An arginine projected from a loop of YtxJ, the bacillithiol system redox-active protein of Weeksellaceae, at the site addressed by a 63-residue helical minibinder. All structures and outcomes described here were computed predictions, untested by experiment.

Target sequence: MSIFNNIFGGNSNGSSLKEFWNEIQSSEDLEAAVEASKLGKVVIFKHSTRCMISKTVLRNFERQIESESVDLLKFYYLDLLNHRDISNEIAQKFSVVHQSPQIVVIENSQVIHHASHDNIDLSLILAL

Starting binder: SYFSYFYAQYDYIFDYFDDERERRRAARRLRRRTRRMKRLARRRGDREAYDFFYYMEYFYRDV

Structure prediction before any mutation:
Amino acid sequence: MSIFNNIFGGNSNGSSLKEFWNEIQSSEDLEAAVEASKLGKVVIFKHSTRCMISKTVLRNFERQIESESVDLLKFYYLDLLNHRDISNEIAQKFSVVHQSPQIVVIENSQVIHHASHDNIDLSLILAL
Amino acid sequence: SYFSYFYAQYDYIFDYFDDERERRRAARRLRRRTRRMKRLARRRGDREAYDFFYYMEYFYRDV
């Protein structure tokens, strides 16, 4: 932990998330994501860290983000195994049955799209 | 559809079975069923079903 030097601004606390992810770790973080959706489209990616489909889909989605113009989107990441309560909150609040991996796209505090497994595709989100 | 059934079963196992031994046992059983369904789809010439079960078997190949 000797590299907790603010000069580098690193994620030395064990997070290896790409810089475009905003991690949801509390109900307050979820509320902030929904509030941000009043200014543009918010994408929540629910990731299961033990699931091979989720790992593969996440990697492919990240490659899409890195190769596209995504300035109008804000990306949020949920580690659903560590935050099952938040995953359940999303399912109940938006009436979206839990699946993993799953994206939920929110605009103006309303779900405008959701997809799971091999249906997750950034190109579809960009066309909304 | 039974595609939705297989997704739901794998999601449940990996998202909710916290005991590794129990999770692996359940996943291996489900993977054997996945492979049987893939072989059945091939015998029937059902390409959509074959591709789905091939995909599922491949992604859970290390259980």

That arginine, target Arg50, met the end of the binder's first helix and the following loop. The first helix also reached the target's serines and histidines, while the third lay against target Ile53. Each mutant was made from the current lead, initially the starting binder.

## Mutant 1: position 59

Binder Phe59, which rested on target Ile53 and Thr56 from the third helix, was changed to Met. The mutant outperformed the start in silico and became the current lead. Met59 touched target Met52 and Ile53, perhaps because its flexible chain adapted well to them.

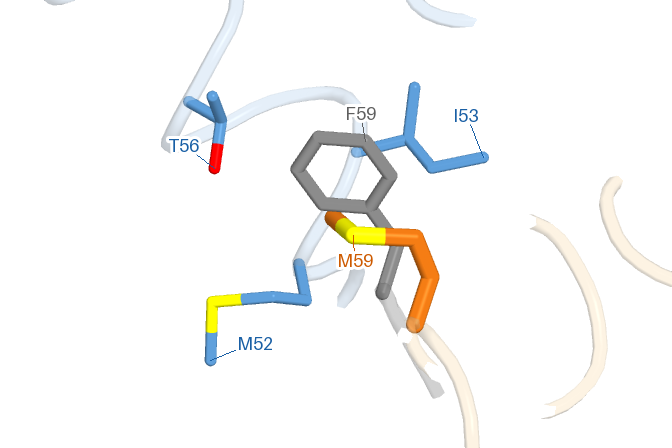
Phe59 to Met beside target Met52, Ile53 and Thr56, with the old side chain gray, the new one orange and target residues blue. Dashes in these pictures mark polar contacts in a single prediction; the text counts only contacts that most of the models share.

## Mutant 2: position 17

Phe17 to Ile altered a binder loop residue that only grazed target Arg50. The mutation was predicted to be tolerated, without gain, and was not kept. Isoleucine was equally peripheral, suggesting that the ring contributed little.

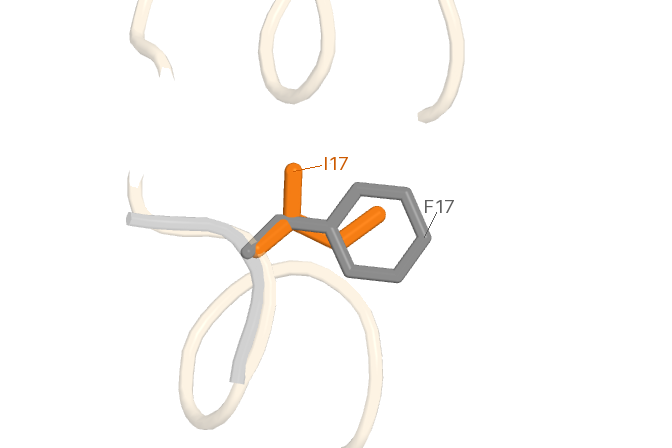
Phe17 to Ile in the binder.

## Mutant 3: position 62

Binder Asp62, which had no lasting target contact, became Phe. The result was inferior by the score. Phe62 found no partner either, while binder Asp18 lost its salt bridge to target Arg50 and binder Met56 left target Ile53, possibly through a shift in pose.

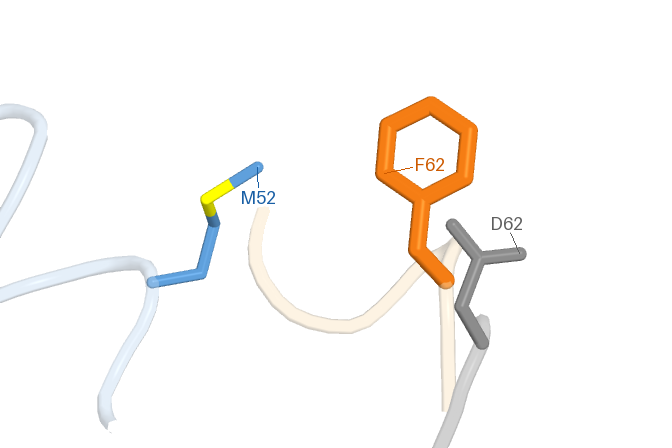
Asp62 to Phe near target Met52.

## Mutant 4: positions 7, 15, 23 and 59

This mutant combined Tyr7 to Asn, Asp15 to His, Arg23 to Asp and Met59 to Leu. Tyr7 had touched target Ile53 and His117; Asp15, a polar cluster around target Ser48; Arg23, target Arg50; and Met59, target Met52 and Ile53. The combination was predicted to be severely damaging. No reliable binding pose emerged, and no single mutation could be blamed.

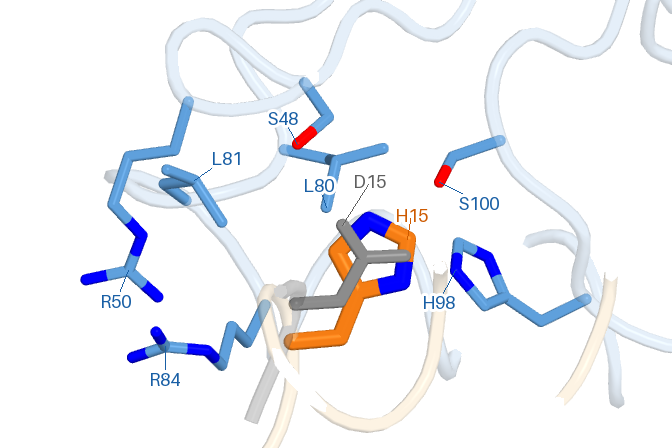
Asp15 to His, overlaid on the earlier pose, with target Ser48, Arg84, His98 and Ser100.

## Mutant 5: position 15

Binder Asp15 was changed to Thr. The aspartate had hydrogen-bonded to target Ser48, His98 and Ser100, touched target Leu80 and bonded through its backbone to target Arg84. The mutant underperformed in silico and could not be placed with confidence. Short, neutral threonine probably could not replace the carboxylate's network.

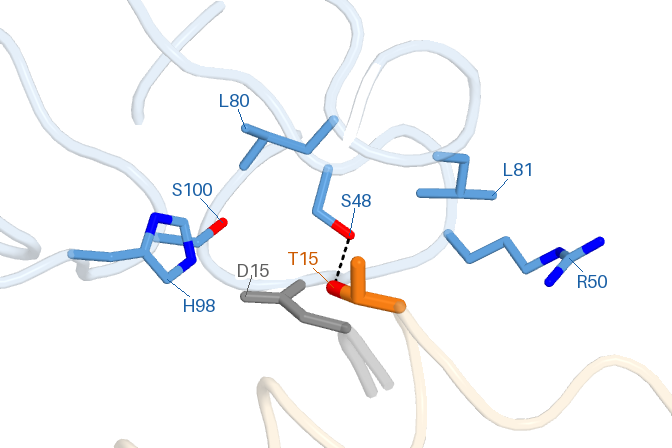
Asp15 to Thr among target Ser48, Leu80, His98 and Ser100.

## Mutant 6: position 11

Asp11 to Leu replaced a first-helix side chain that hydrogen-bonded to target His117 and the backbone of target Ser100. This mutant was expected to be a much weaker binder. Its pose was uncertain, plausibly because a hydrocarbon side chain could satisfy neither polar partner.

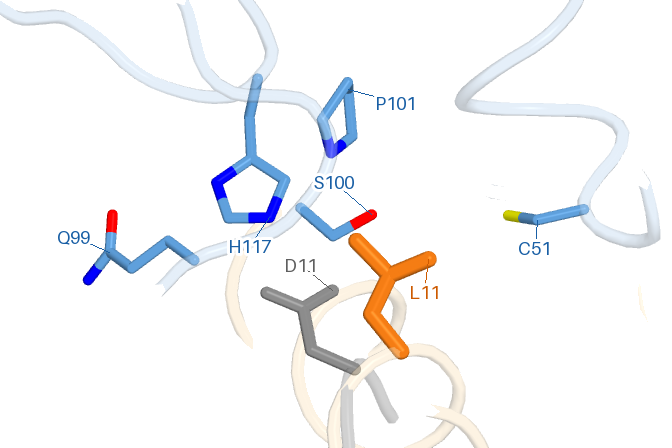
Asp11 to Leu near target Gln99, Ser100 and His117.

## Mutant 7: positions 10, 17, 59 and 62

Tyr10 to Asn, Phe17 to Ile, Met59 to Phe and Asp62 to Phe came together. Of the old residues, only Met59 had appreciable contacts, with target Met52 and Ile53. The mutant was superior by the score and became the current lead.

Asn10 touched target Ile53, the Ile17 backbone bonded to target Arg50, and Phe59 spread over target Ile3, Ile7, Met52, Ile53 and Thr56, while Phe62 remained free. Binder Tyr55 moved from target Ile53 to Phe4. Broader hydrophobic coverage may have helped, but the credit belonged to the combination.

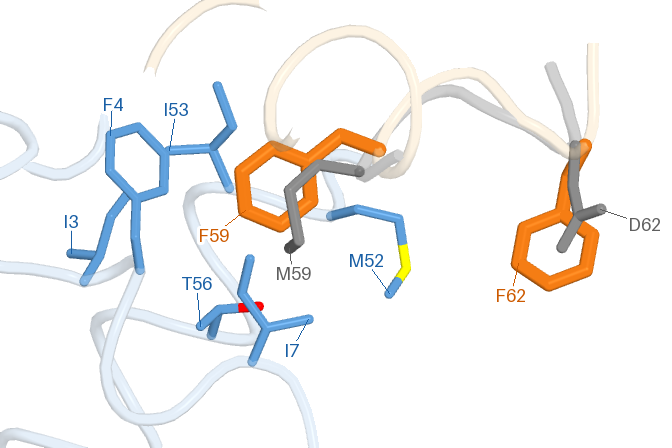
Met59 to Phe and Asp62 to Phe, with the old binder overlaid on the new pose, near target Phe4, Ile7, Met52 and Ile53.

## Mutant 8: position 7

Binder Tyr7, now lying against target Ile53, His117 and Asp118, became Asn. The mutation was predicted to be damaging. Asn7 retained only target His117, apparently being too small to span the surface that the ring had covered.

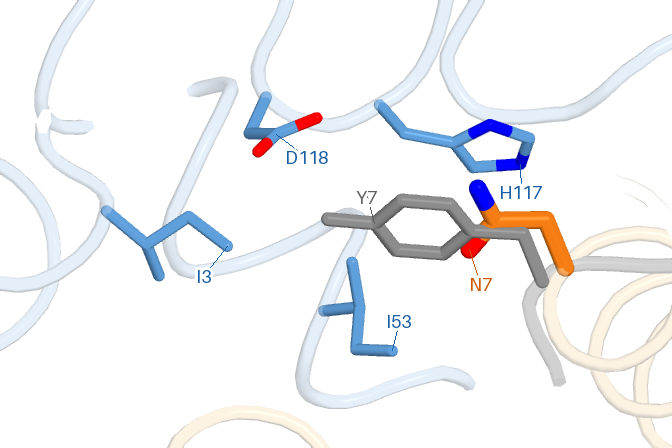
Tyr7 to Asn beside target Ile53, His117 and Asp118.

## Mutant 9: position 3

Phe3 to Lys changed a first-helix residue with no persistent target contact. The mutant greatly outperformed the current lead in silico and replaced it. Lys3 formed a salt bridge with target Asp118, so the gain likely came from giving an idle position a complementary charge.

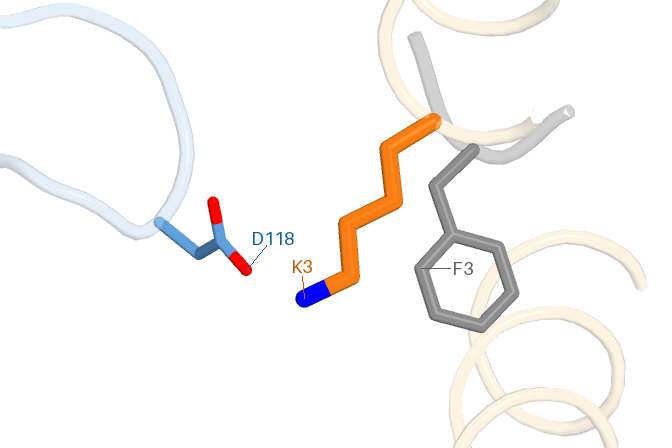
Phe3 to Lys with target Asp118.

## Mutant 10: position 23

Binder Arg23, in the second helix, lay against target Arg50 despite their like charges, and was changed to Glu. A weaker binder was predicted. Glu23 did form a salt bridge with Arg50, but that arginine lost its bridge to binder Asp18 and its hydrogen bond to the binder's Phe14 backbone. The new acid seemingly competed with existing partners.

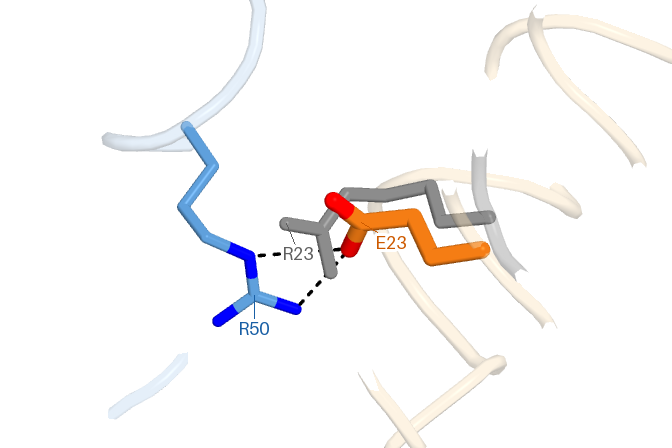
Arg23 to Glu with target Arg50.

## Mutant 11: position 11

Asp11 to Ser shortened the binder residue linking target Ser100 and His117. The mutant was far inferior by the score. Serine kept the bond to the Ser100 backbone but lost His117, suggesting that polarity without aspartate's reach or charge was insufficient.

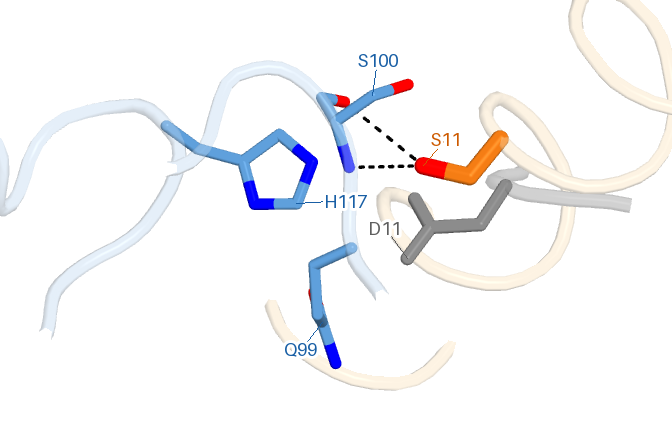
Asp11 to Ser near target Gln99, Ser100 and His117.

## Mutant 12: position 16

Binder Tyr16, which leaned on target His98, became Thr. The mutant was level by the score, and the current lead stood. Thr16 merely brushed target Arg50 and Arg84, so the ring's contact appeared dispensable.

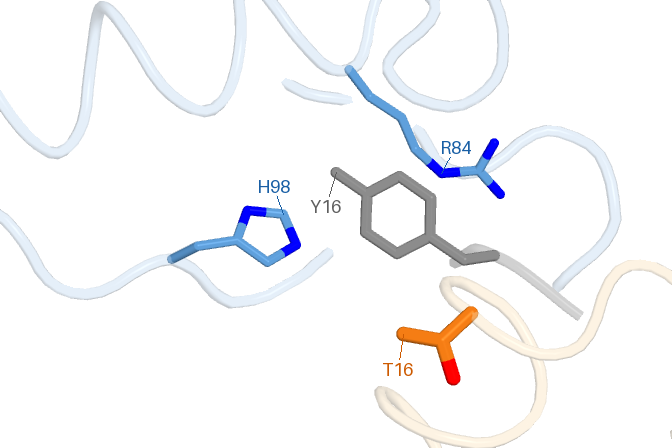
Tyr16 to Thr near target Arg84 and His98.

## Mutant 13: position 15

Asp15 to Ser replaced the binder carboxylate held by target Ser48, His98 and Ser100. The mutant underperformed badly in silico. Ser15 kept only the bond to target Ser48 and its backbone bond to target Arg84. As with threonine, a hydroxyl seemed a poor substitute for a charged group able to accept several hydrogen bonds.

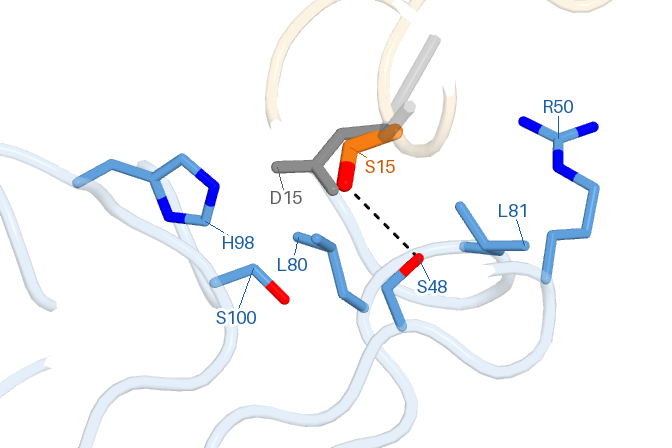
Asp15 to Ser among target Ser48, Leu80, His98 and Ser100.

## Mutant 14: position 7

Binder Tyr7 was changed to Ile. Besides covering target Ile53 and His117, the tyrosine by now hydrogen-bonded to target Asp118. Much weaker binding was expected, and no dependable pose was found. Branched isoleucine offered neither a flat ring nor a hydroxyl, which may explain why hydrophobicity alone did not suffice.

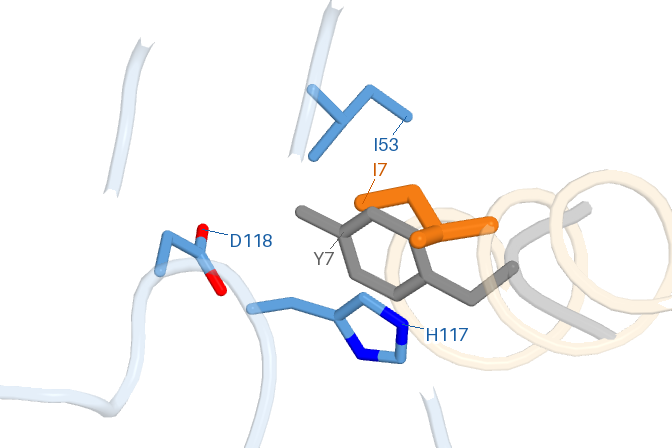
Tyr7 to Ile beside target Ile53, His117 and Asp118.

## Mutant 15: position 8

Ala8 to Gly removed a first-helix methyl group that had no stable contact with the target. The mutant was inferior by the score. Gly8 made no contact either, but binder Ile17 lost its backbone bond to target Arg50. Glycine may have loosened the helix, though the contacts did not establish this.

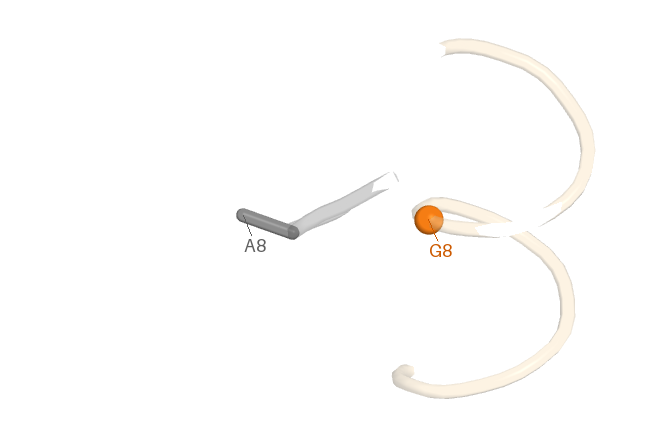
Ala8 to Gly in the binder.

## Mutant 16: positions 16, 17, 23 and 56

The mutations were Tyr16 to Arg, Ile17 to Tyr, Arg23 to Glu and Met56 to Ile. Tyr16 had contacted target His98, Ile17 and Arg23 target Arg50, and Met56 target Ile53. Together they were predicted to be highly damaging, and the pose was unresolved. Glu23, unfavorable alone, may have contributed, but the shares could not be separated.

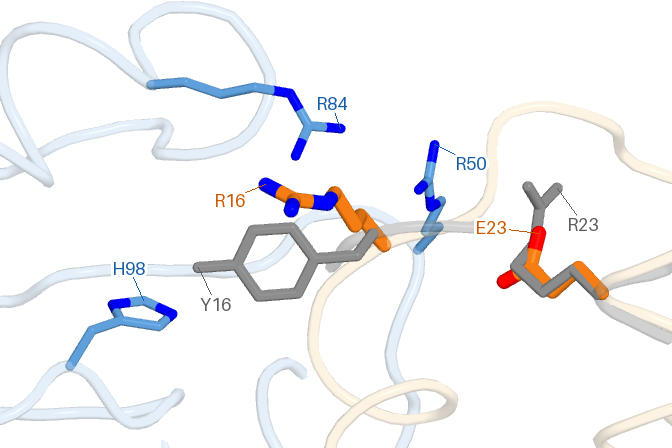
Arg23 to Glu and Tyr16 to Arg, overlaid on the earlier pose, with target Arg50, Arg84 and His98.

## Mutant 17: position 60

Binder Tyr60, by now only skimming target Ile53, became Leu. The mutation was predicted to be advantageous and entered the current lead. Leu60 had no regular target contact, but binder Phe62 settled onto target Met52, so the benefit was probably indirect.

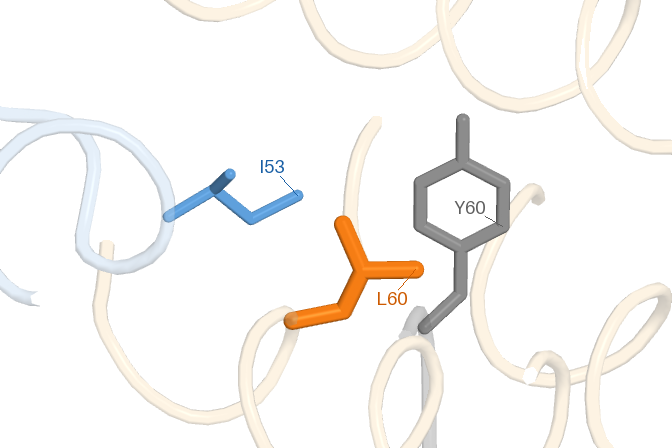
Tyr60 to Leu near target Ile53.

## Mutant 18: positions 14, 23, 55 and 62

Phe14 to Val, Arg23 to His, Tyr55 to Ser and Phe62 to Leu were combined. Phe14 had engaged target Arg50 and Cys51; Arg23, target Arg50; Tyr55, target Phe4, Asn5 and Ile7; and Phe62, target Met52. The mutant underperformed by a wide margin in silico.

Val14 kept its backbone bond but no longer lay against target Arg50, which also lost its bridge to binder Asp18. Ser55 scarcely reached target Phe4, whereas His23 and Leu62 retained their neighbors. Lost aromatic surface was a plausible cause, though no mutation was isolated.

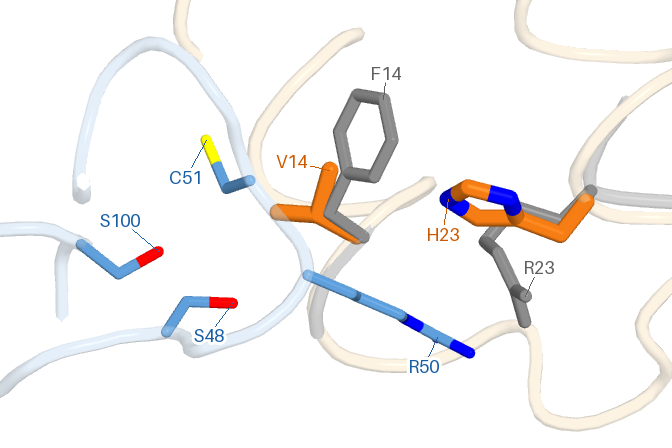
Phe14 to Val and Arg23 to His near target Arg50 and Cys51.

## Mutant 19: position 59

Binder Phe59, now covering target Phe4, Ile7, Met52, Ile53 and Thr56, was again changed to Met. The mutation was predicted to be neutral and was not kept. Met59 held target Met52, Ile53 and Thr56, while binder Tyr55 lost its contacts. These losses did not explain the even result, but methionine's earlier advantage seemed to depend on its surroundings.

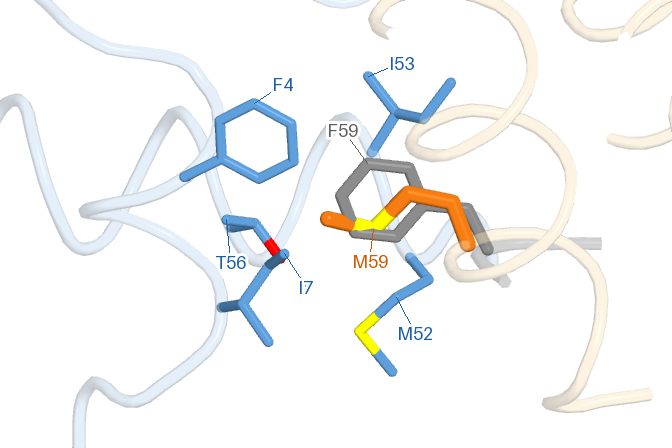
Phe59 to Met with target Phe4, Ile7, Met52, Ile53 and Thr56.

## The preferences of the site

The best design was mutant 17, far superior to the start by the score and with a confidently predicted interface. It carried Lys3, Asn10, Ile17, Leu60 and Phe62.

Final binder: SYKSYFYAQNDYIFDYIDDERERRRAARRLRRRTRRMKRLARRRGDREAYDFFYYMEYFLRFV

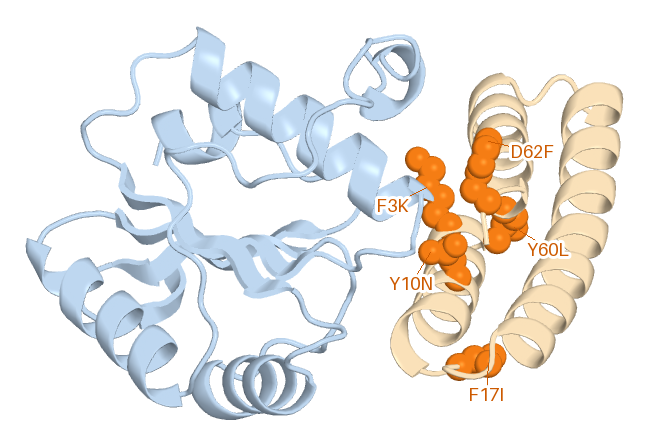
The final complex, with the target pale blue, the binder pale orange and side chains differing from the start as orange spheres.

The predictions favored a first helix anchored by aspartates: Asp11 against target Ser100 and His117, and Asp15 among target Ser48, His98 and Ser100. They also favored tyrosine at binder position 7 and lysine at position 3, both reaching target Asp118. Target Arg50 was best served by binder Asp18 and the backbones of Phe14 and Ile17. Toward target Met52 and Ile53, hydrophobic side chains were preferred, with either Phe or Met at binder position 59 and Leu alongside at 60.

Binder positions 16 and 17 allowed some latitude. The predictions argued against replacing the anchoring aspartates, removing the ring at position 7, putting glycine at position 8, or adding an acid at position 23, where a new salt bridge came at the expense of existing bonds.